The surface in question is a patch of helices and an adjoining loop on an S-layer homology domain-containing protein from Paenibacillaceae. It offers a mixture of hydrophobic and charged side chains, and the binder designed to cover it is a nanobody.

Target sequence: MSITRAELAMMGAKAVGATITLVTTTGFADDSEIPAWARSAIFSIKELGILKGRSHNIFAPQATATRAEAITLIMNLIQAK

Starting nanobody: QVQLVESGGGLVQAGGSLRLSCAASGRTFSTFAMGWFRQAPGKEREFVAAILLRFDVPYYADSVKGRFTISRDNAKNTVYLQMNSLKPEDTAVYYCAARTSPDGDYSTEDYDYWGQGTQVTVSS

All structures and outcomes here are computed, and none has been tested by experiment. Residues are numbered sequentially along each chain, without an antibody numbering scheme. Each variant makes one edit to the reference, the best design so far, which is initially the starting nanobody.

Q: The starting nanobody has no reliable pose, so the contacts of its CDR2 residue Phe55 are unknown. What does F55W do?

A: Computed binding goes down. The variant has no reliable pose either, so contacts cannot explain why.

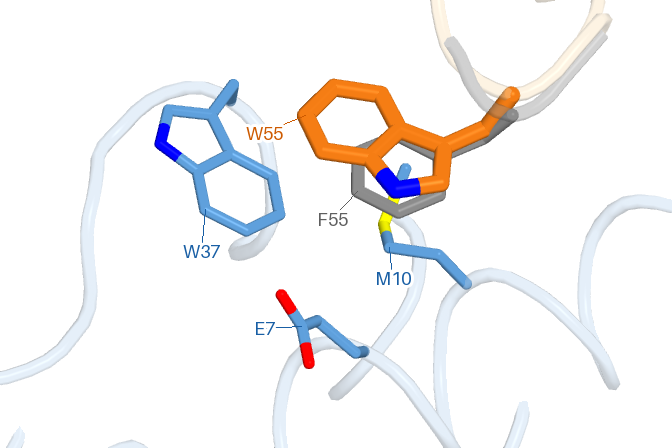
F55W near the target's Glu7, Met10 and Trp37, with the old side chain gray, the new one orange and target residues blue. Only one of the repeated predictions is pictured each time, with dashes for its possible hydrogen bonds; the text counts only contacts that most of the models share.

Q: Asp105, in CDR3, likewise has no known partners. How does D105E fare?

A: It is predicted to strengthen binding and becomes the reference. A pose emerges in which Glu105 touches the target's Ala36 and forms a salt bridge with its Arg39. The extra methylene may help the carboxylate reach.

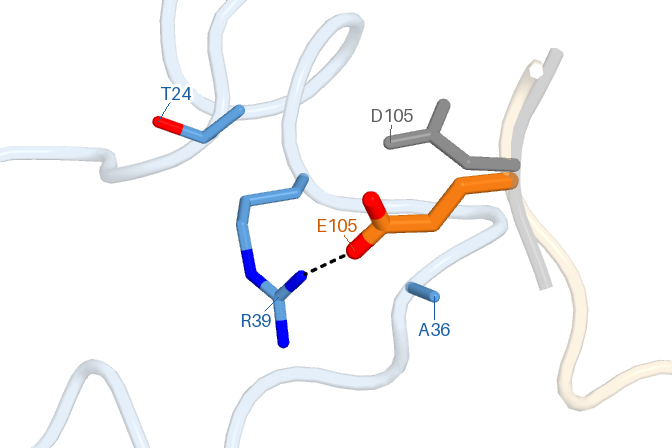
D105E with the target's Thr24, Ala36 and Arg39.

Q: Tyr106, in CDR3, rests against the target's Leu22 and hydrogen-bonds to its Ser40. What follows from Y106F?

A: Predicted affinity holds level, and tyrosine stays. Phenylalanine keeps the Leu22 contact but lacks the hydrogen bond, and the binder's Glu105 leaves Ala36. Neither loss appears costly overall.

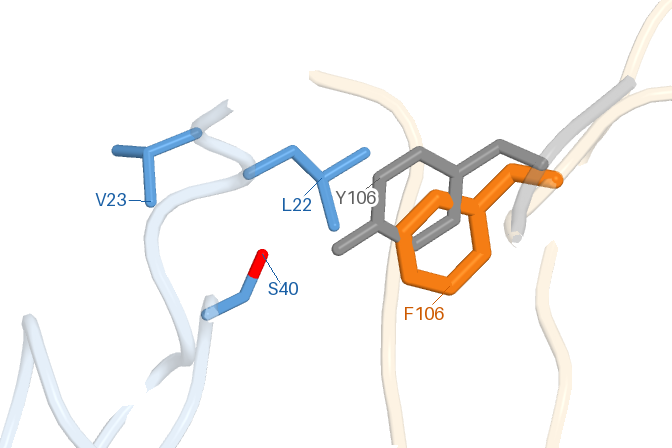
Y106F with the target's Leu22, Val23 and Ser40.

Q: Pro102, in CDR3, only grazes the target's Trp37. What about P102R?

A: The variant is less likely to bind, by the model, and its pose becomes uncertain. Proline restricts the backbone, so replacing it may loosen the loop.

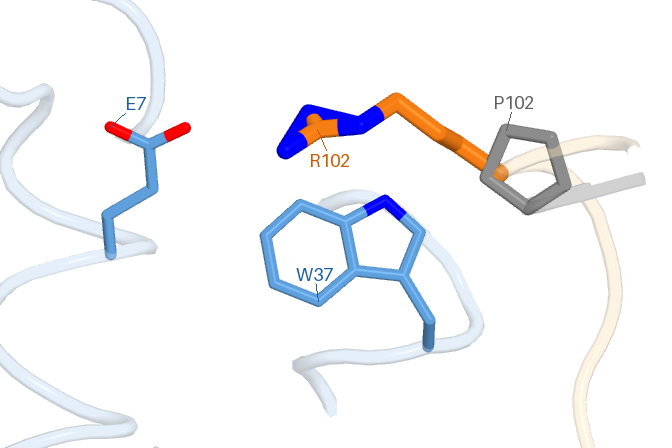
P102R with the target's Glu7 and Trp37.

Q: Gly104, also in CDR3, brushes the target's Ala36 and Trp37. How does G104I compare?

A: It is expected to hurt, and no dependable pose remains. Isoleucine may be too large here.

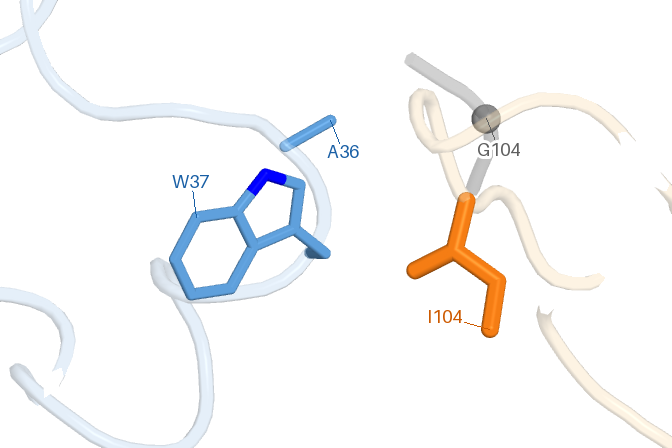
G104I with the target's Ala36 and Trp37.

Q: Leu52, in CDR2, lies against the target's Trp37. What comes of L52I?

A: Computed binding is about the same, so leucine stays. The similarly sized isoleucine still meets Trp37, although the binder's Lys65 loses a hydrogen bond to the backbone of the target's Ile20.

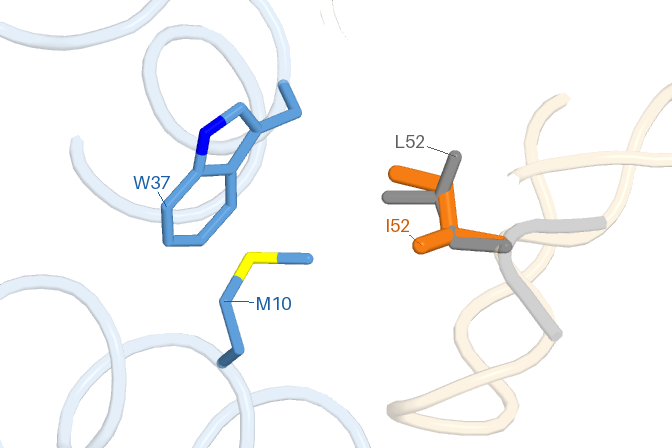
L52I with the target's Met10 and Trp37.

Q: Tyr59, in CDR2, contacts the target's Ile20, Leu22 and Ser40 and hydrogen-bonds to its Trp37 backbone. What happens with Y59V?

A: Predicted affinity rises, making this the reference. Valine retains only the Ile20 and Leu22 contacts, but the binder's Tyr60 now forms backbone-to-backbone hydrogen bonds with those same residues. The binder's Lys65 trades its Ile20 hydrogen bond for contact with the target's Thr21, while Tyr106 loses its bond to Ser40. The smaller side chain probably lets the backbones draw close enough to pair.

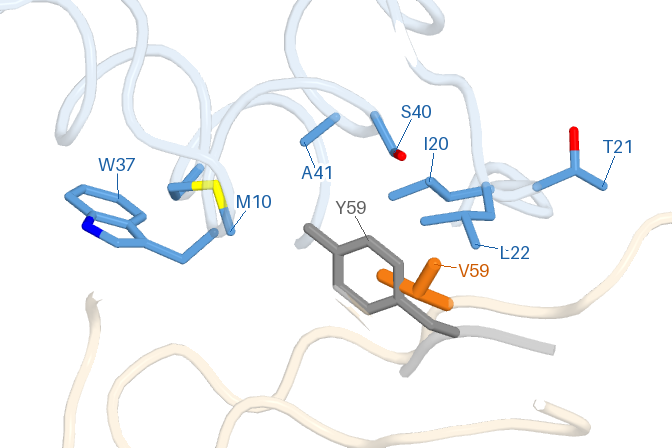
Y59V with nearby target residues, including Ile20, Leu22, Trp37 and Ser40.

Q: Pro102 still makes glancing contact with the target's Trp37. What does P102W bring?

A: It is predicted to weaken binding. Tryptophan does lean on Trp37, and the binder's Asp56 gains a backbone hydrogen bond to the target's Lys14, but these gains may not repay the loss of proline's rigidity.

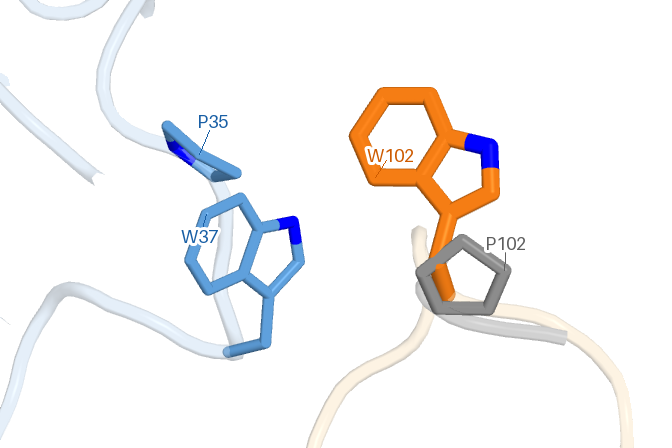
P102W with the target's Pro35 and Trp37.

Q: Phe55 now nestles against the target's Glu7, Met10 and Trp37. What is the effect of F55Q?

A: Computed binding goes down sharply, and the model cannot place the nanobody with confidence. Polar, flexible glutamine is probably a poor substitute for a flat ring against methionine and tryptophan.

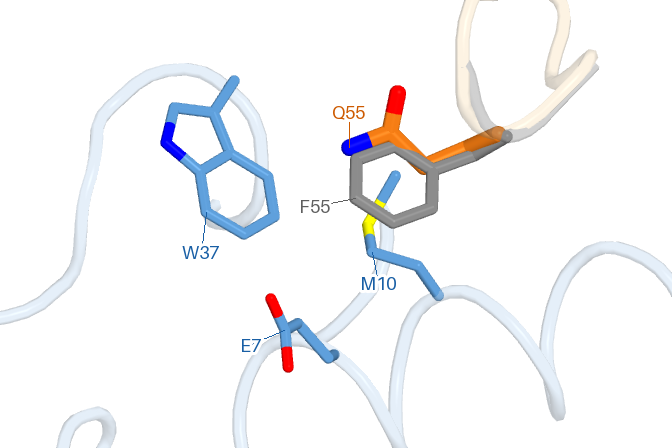
F55Q laid onto the reference's pose, with the target's Glu7, Met10 and Trp37.

Q: Gly104 now skims just the target's Ala36. How does G104V do?

A: Predicted affinity hardly moves, and glycine stays. Valine touches Ala36 and Trp37 only lightly. It is smaller than isoleucine, but the reference has also changed, so size may not be the whole difference.

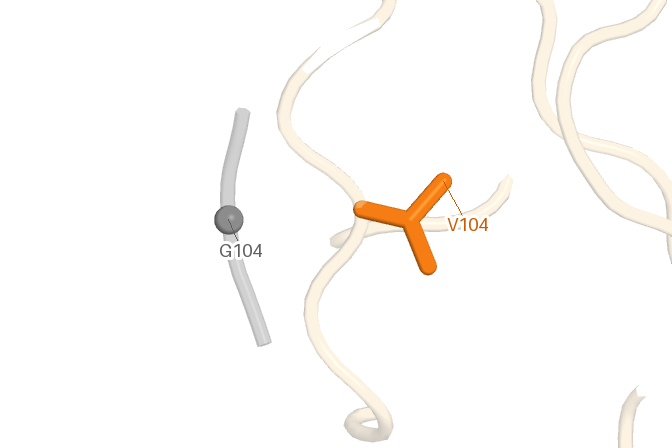
G104V, with the old binder laid onto the new pose and no target residue close enough to draw.

Q: Back at Phe55, beside the target's Glu7, Met10 and Trp37, what does F55Y do?

A: The variant is about as likely to bind, by the model, and is not kept. Tyrosine holds Met10 and Trp37 but loses Glu7, as does the binder's Arg54, which had a salt bridge there. Given the tryptophan and glutamine results, this site seems to suit a single aromatic ring.

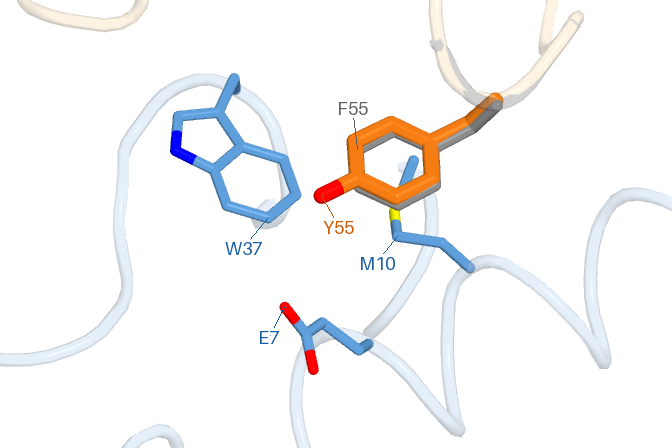
F55Y with the target's Glu7, Met10 and Trp37.

Q: Pro102 remains at the edge of the target's Trp37. What about P102I?

A: Predicted affinity falls, even though isoleucine makes fuller contact with Trp37. Charged, aromatic and aliphatic replacements have all fared worse, suggesting that proline matters for the loop's shape.

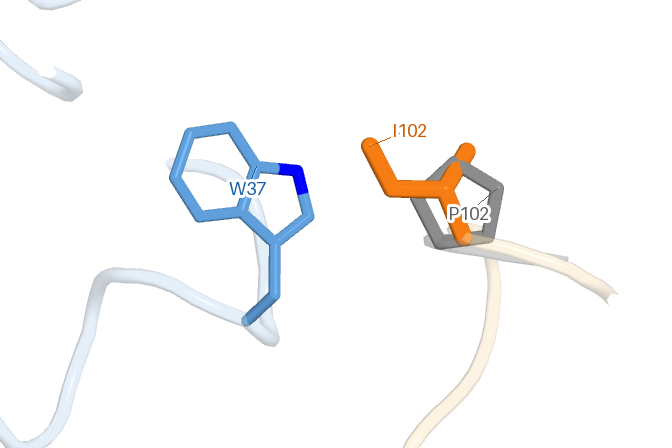
P102I with the target's Trp37.

Q: Tyr106 sits against the target's Leu22. How does Y106D turn out?

A: It is expected to hurt badly, and the pose is no longer reliable. A short, charged side chain probably cannot cover leucine and would be costly to bury.

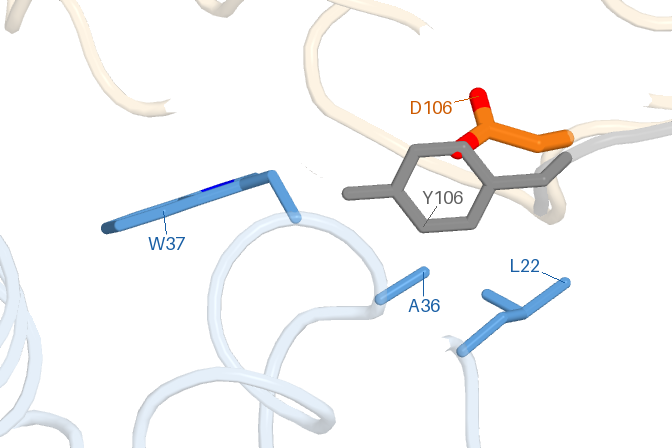
Y106D laid onto the reference's pose, with the target's Leu22, Ala36 and Trp37.

Q: Asp56, in CDR2, lies against the target's Lys14 and forms a salt bridge with it. What does D56Y change?

A: Computed binding goes down. Tyrosine still touches Lys14, but the salt bridge is gone, so the negative charge seems to matter.

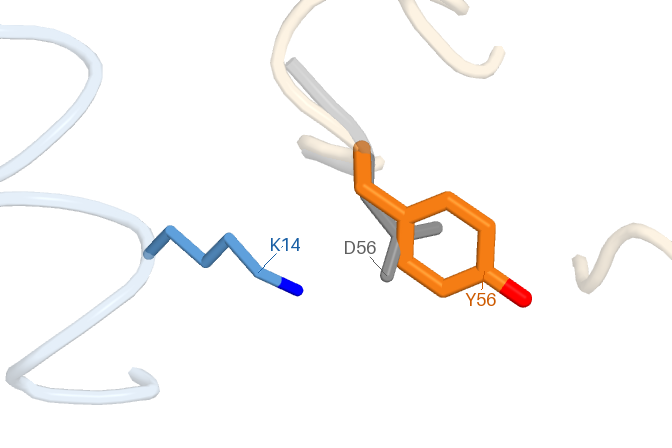
D56Y with the target's Lys14.

Q: Gly104 has only its faint contact with the target's Ala36. What follows from G104A?

A: The edit is expected to make little difference and is set aside. Alanine makes the same faint contact, suggesting that a small side chain fits but adds little.

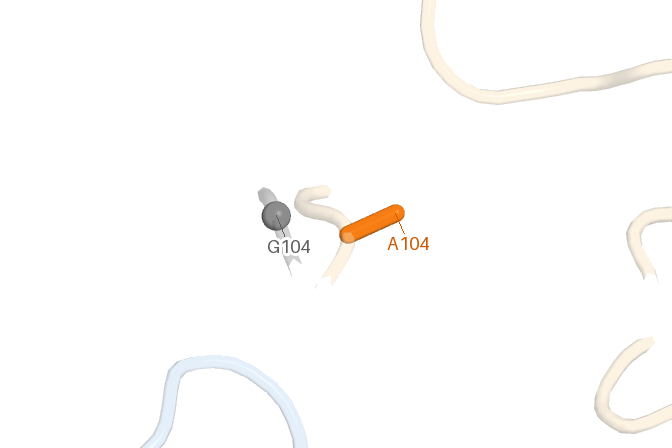
G104A, with no target residue close enough to draw.

Q: Phe32, in CDR1, meets the target's Trp37. How does F32L fare?

A: Computed binding stays level, and phenylalanine remains. Leucine has no consistent target contact, while the binder's Asp56 gains a backbone hydrogen bond to the target's Lys14. The ring's contribution may be modest, or offset by that gain.

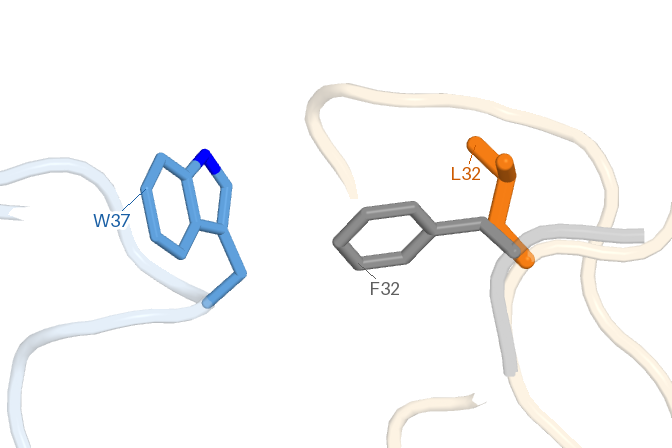
F32L with the target's Trp37.

Q: Leu52 still contacts the target's Trp37. What does L52I do in the reference that carries Val59?

A: This time it is predicted to strengthen binding, and it is carried forward. Isoleucine now meets the target's Met10 instead of Trp37. The interface rearranged by Y59V may suit its branching better, so an edit's value can depend on its surroundings.

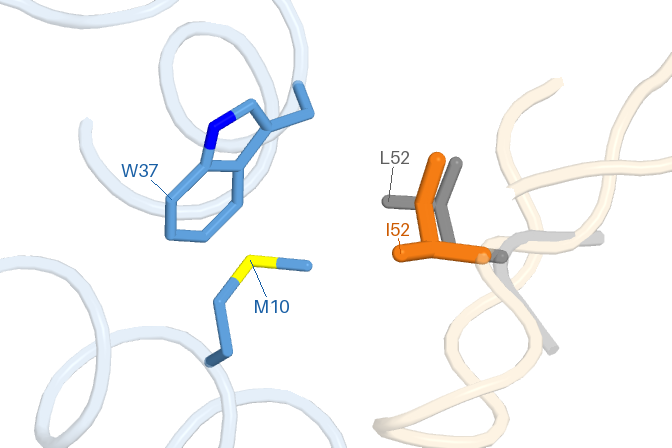
L52I with the target's Met10 and Trp37.

Q: Tyr106 continues to cover the target's Leu22. What comes of Y106M?

A: Predicted affinity is essentially unchanged, so tyrosine stays. Methionine contacts the target's Leu22 and Ala36, suggesting that a hydrophobic chain can stand in for the ring.

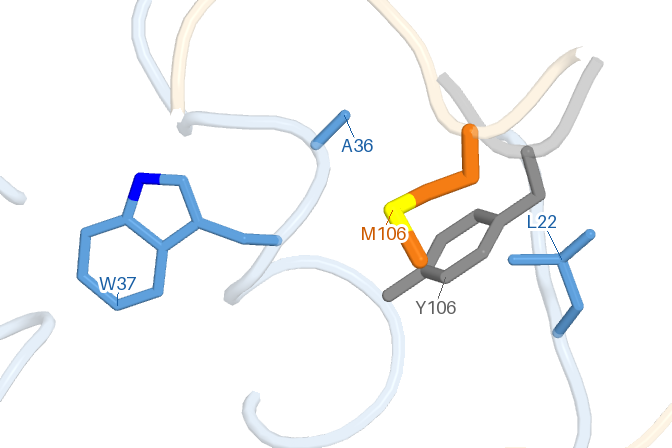
Y106M with the target's Leu22, Ala36 and Trp37.

Q: With Tyr106 against the target's Leu22, how does Y106F compare in the present reference?

A: The variant is more likely to bind, by the model, and becomes the reference. Phenylalanine reaches the target's Trp37 as well as Leu22. The hydroxyl's bond to Ser40 disappeared with Y59V, so removing it now plausibly sacrifices less than before.

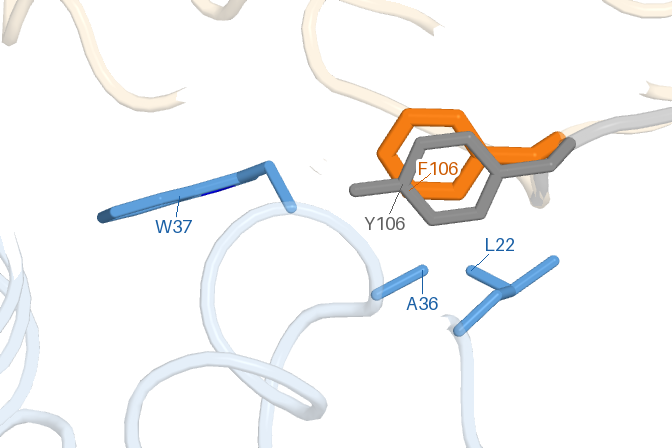
Y106F with the target's Leu22, Ala36 and Trp37.

The best design overall carries L52I/Y59V/D105E/Y106F. By the model it is far more likely to bind than the starting nanobody, although confidence in its interface is only moderate.

Final nanobody: QVQLVESGGGLVQAGGSLRLSCAASGRTFSTFAMGWFRQAPGKEREFVAAIILRFDVPVYADSVKGRFTISRDNAKNTVYLQMNSLKPEDTAVYYCAARTSPDGEFSTEDYDYWGQGTQVTVSS

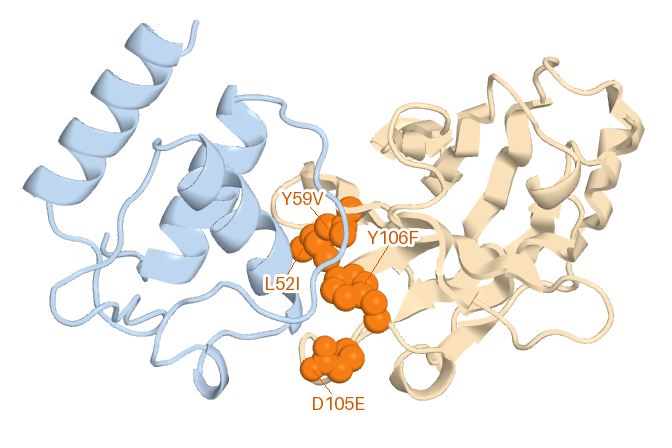
The whole final complex, with the target pale blue, the binder pale orange and side chains that differ from the start as orange spheres.

Against this target, the predictions favor hydrophobic cover for Met10, Leu22 and Trp37. On the binder, that means a single aromatic ring at 55, isoleucine at 52 and phenylalanine at 106, with Phe32, Phe47 and Val57 supplying further contact. They also favor compact valine at 59, which appears to let the binder's Tyr60 pair its backbone with the target's Ile20 and Leu22. Charge matching completes the modelled interface, with the binder's Asp56 opposite Lys14, Glu105 opposite Arg39 and Arg54 opposite Glu7, though that last pairing seems dispensable.

The predictions argue against glutamine or tryptophan at binder position 55, aspartate at 106, isoleucine at 104, giving up the charge at 56, and replacing Pro102, even when the substitute touches more of the target.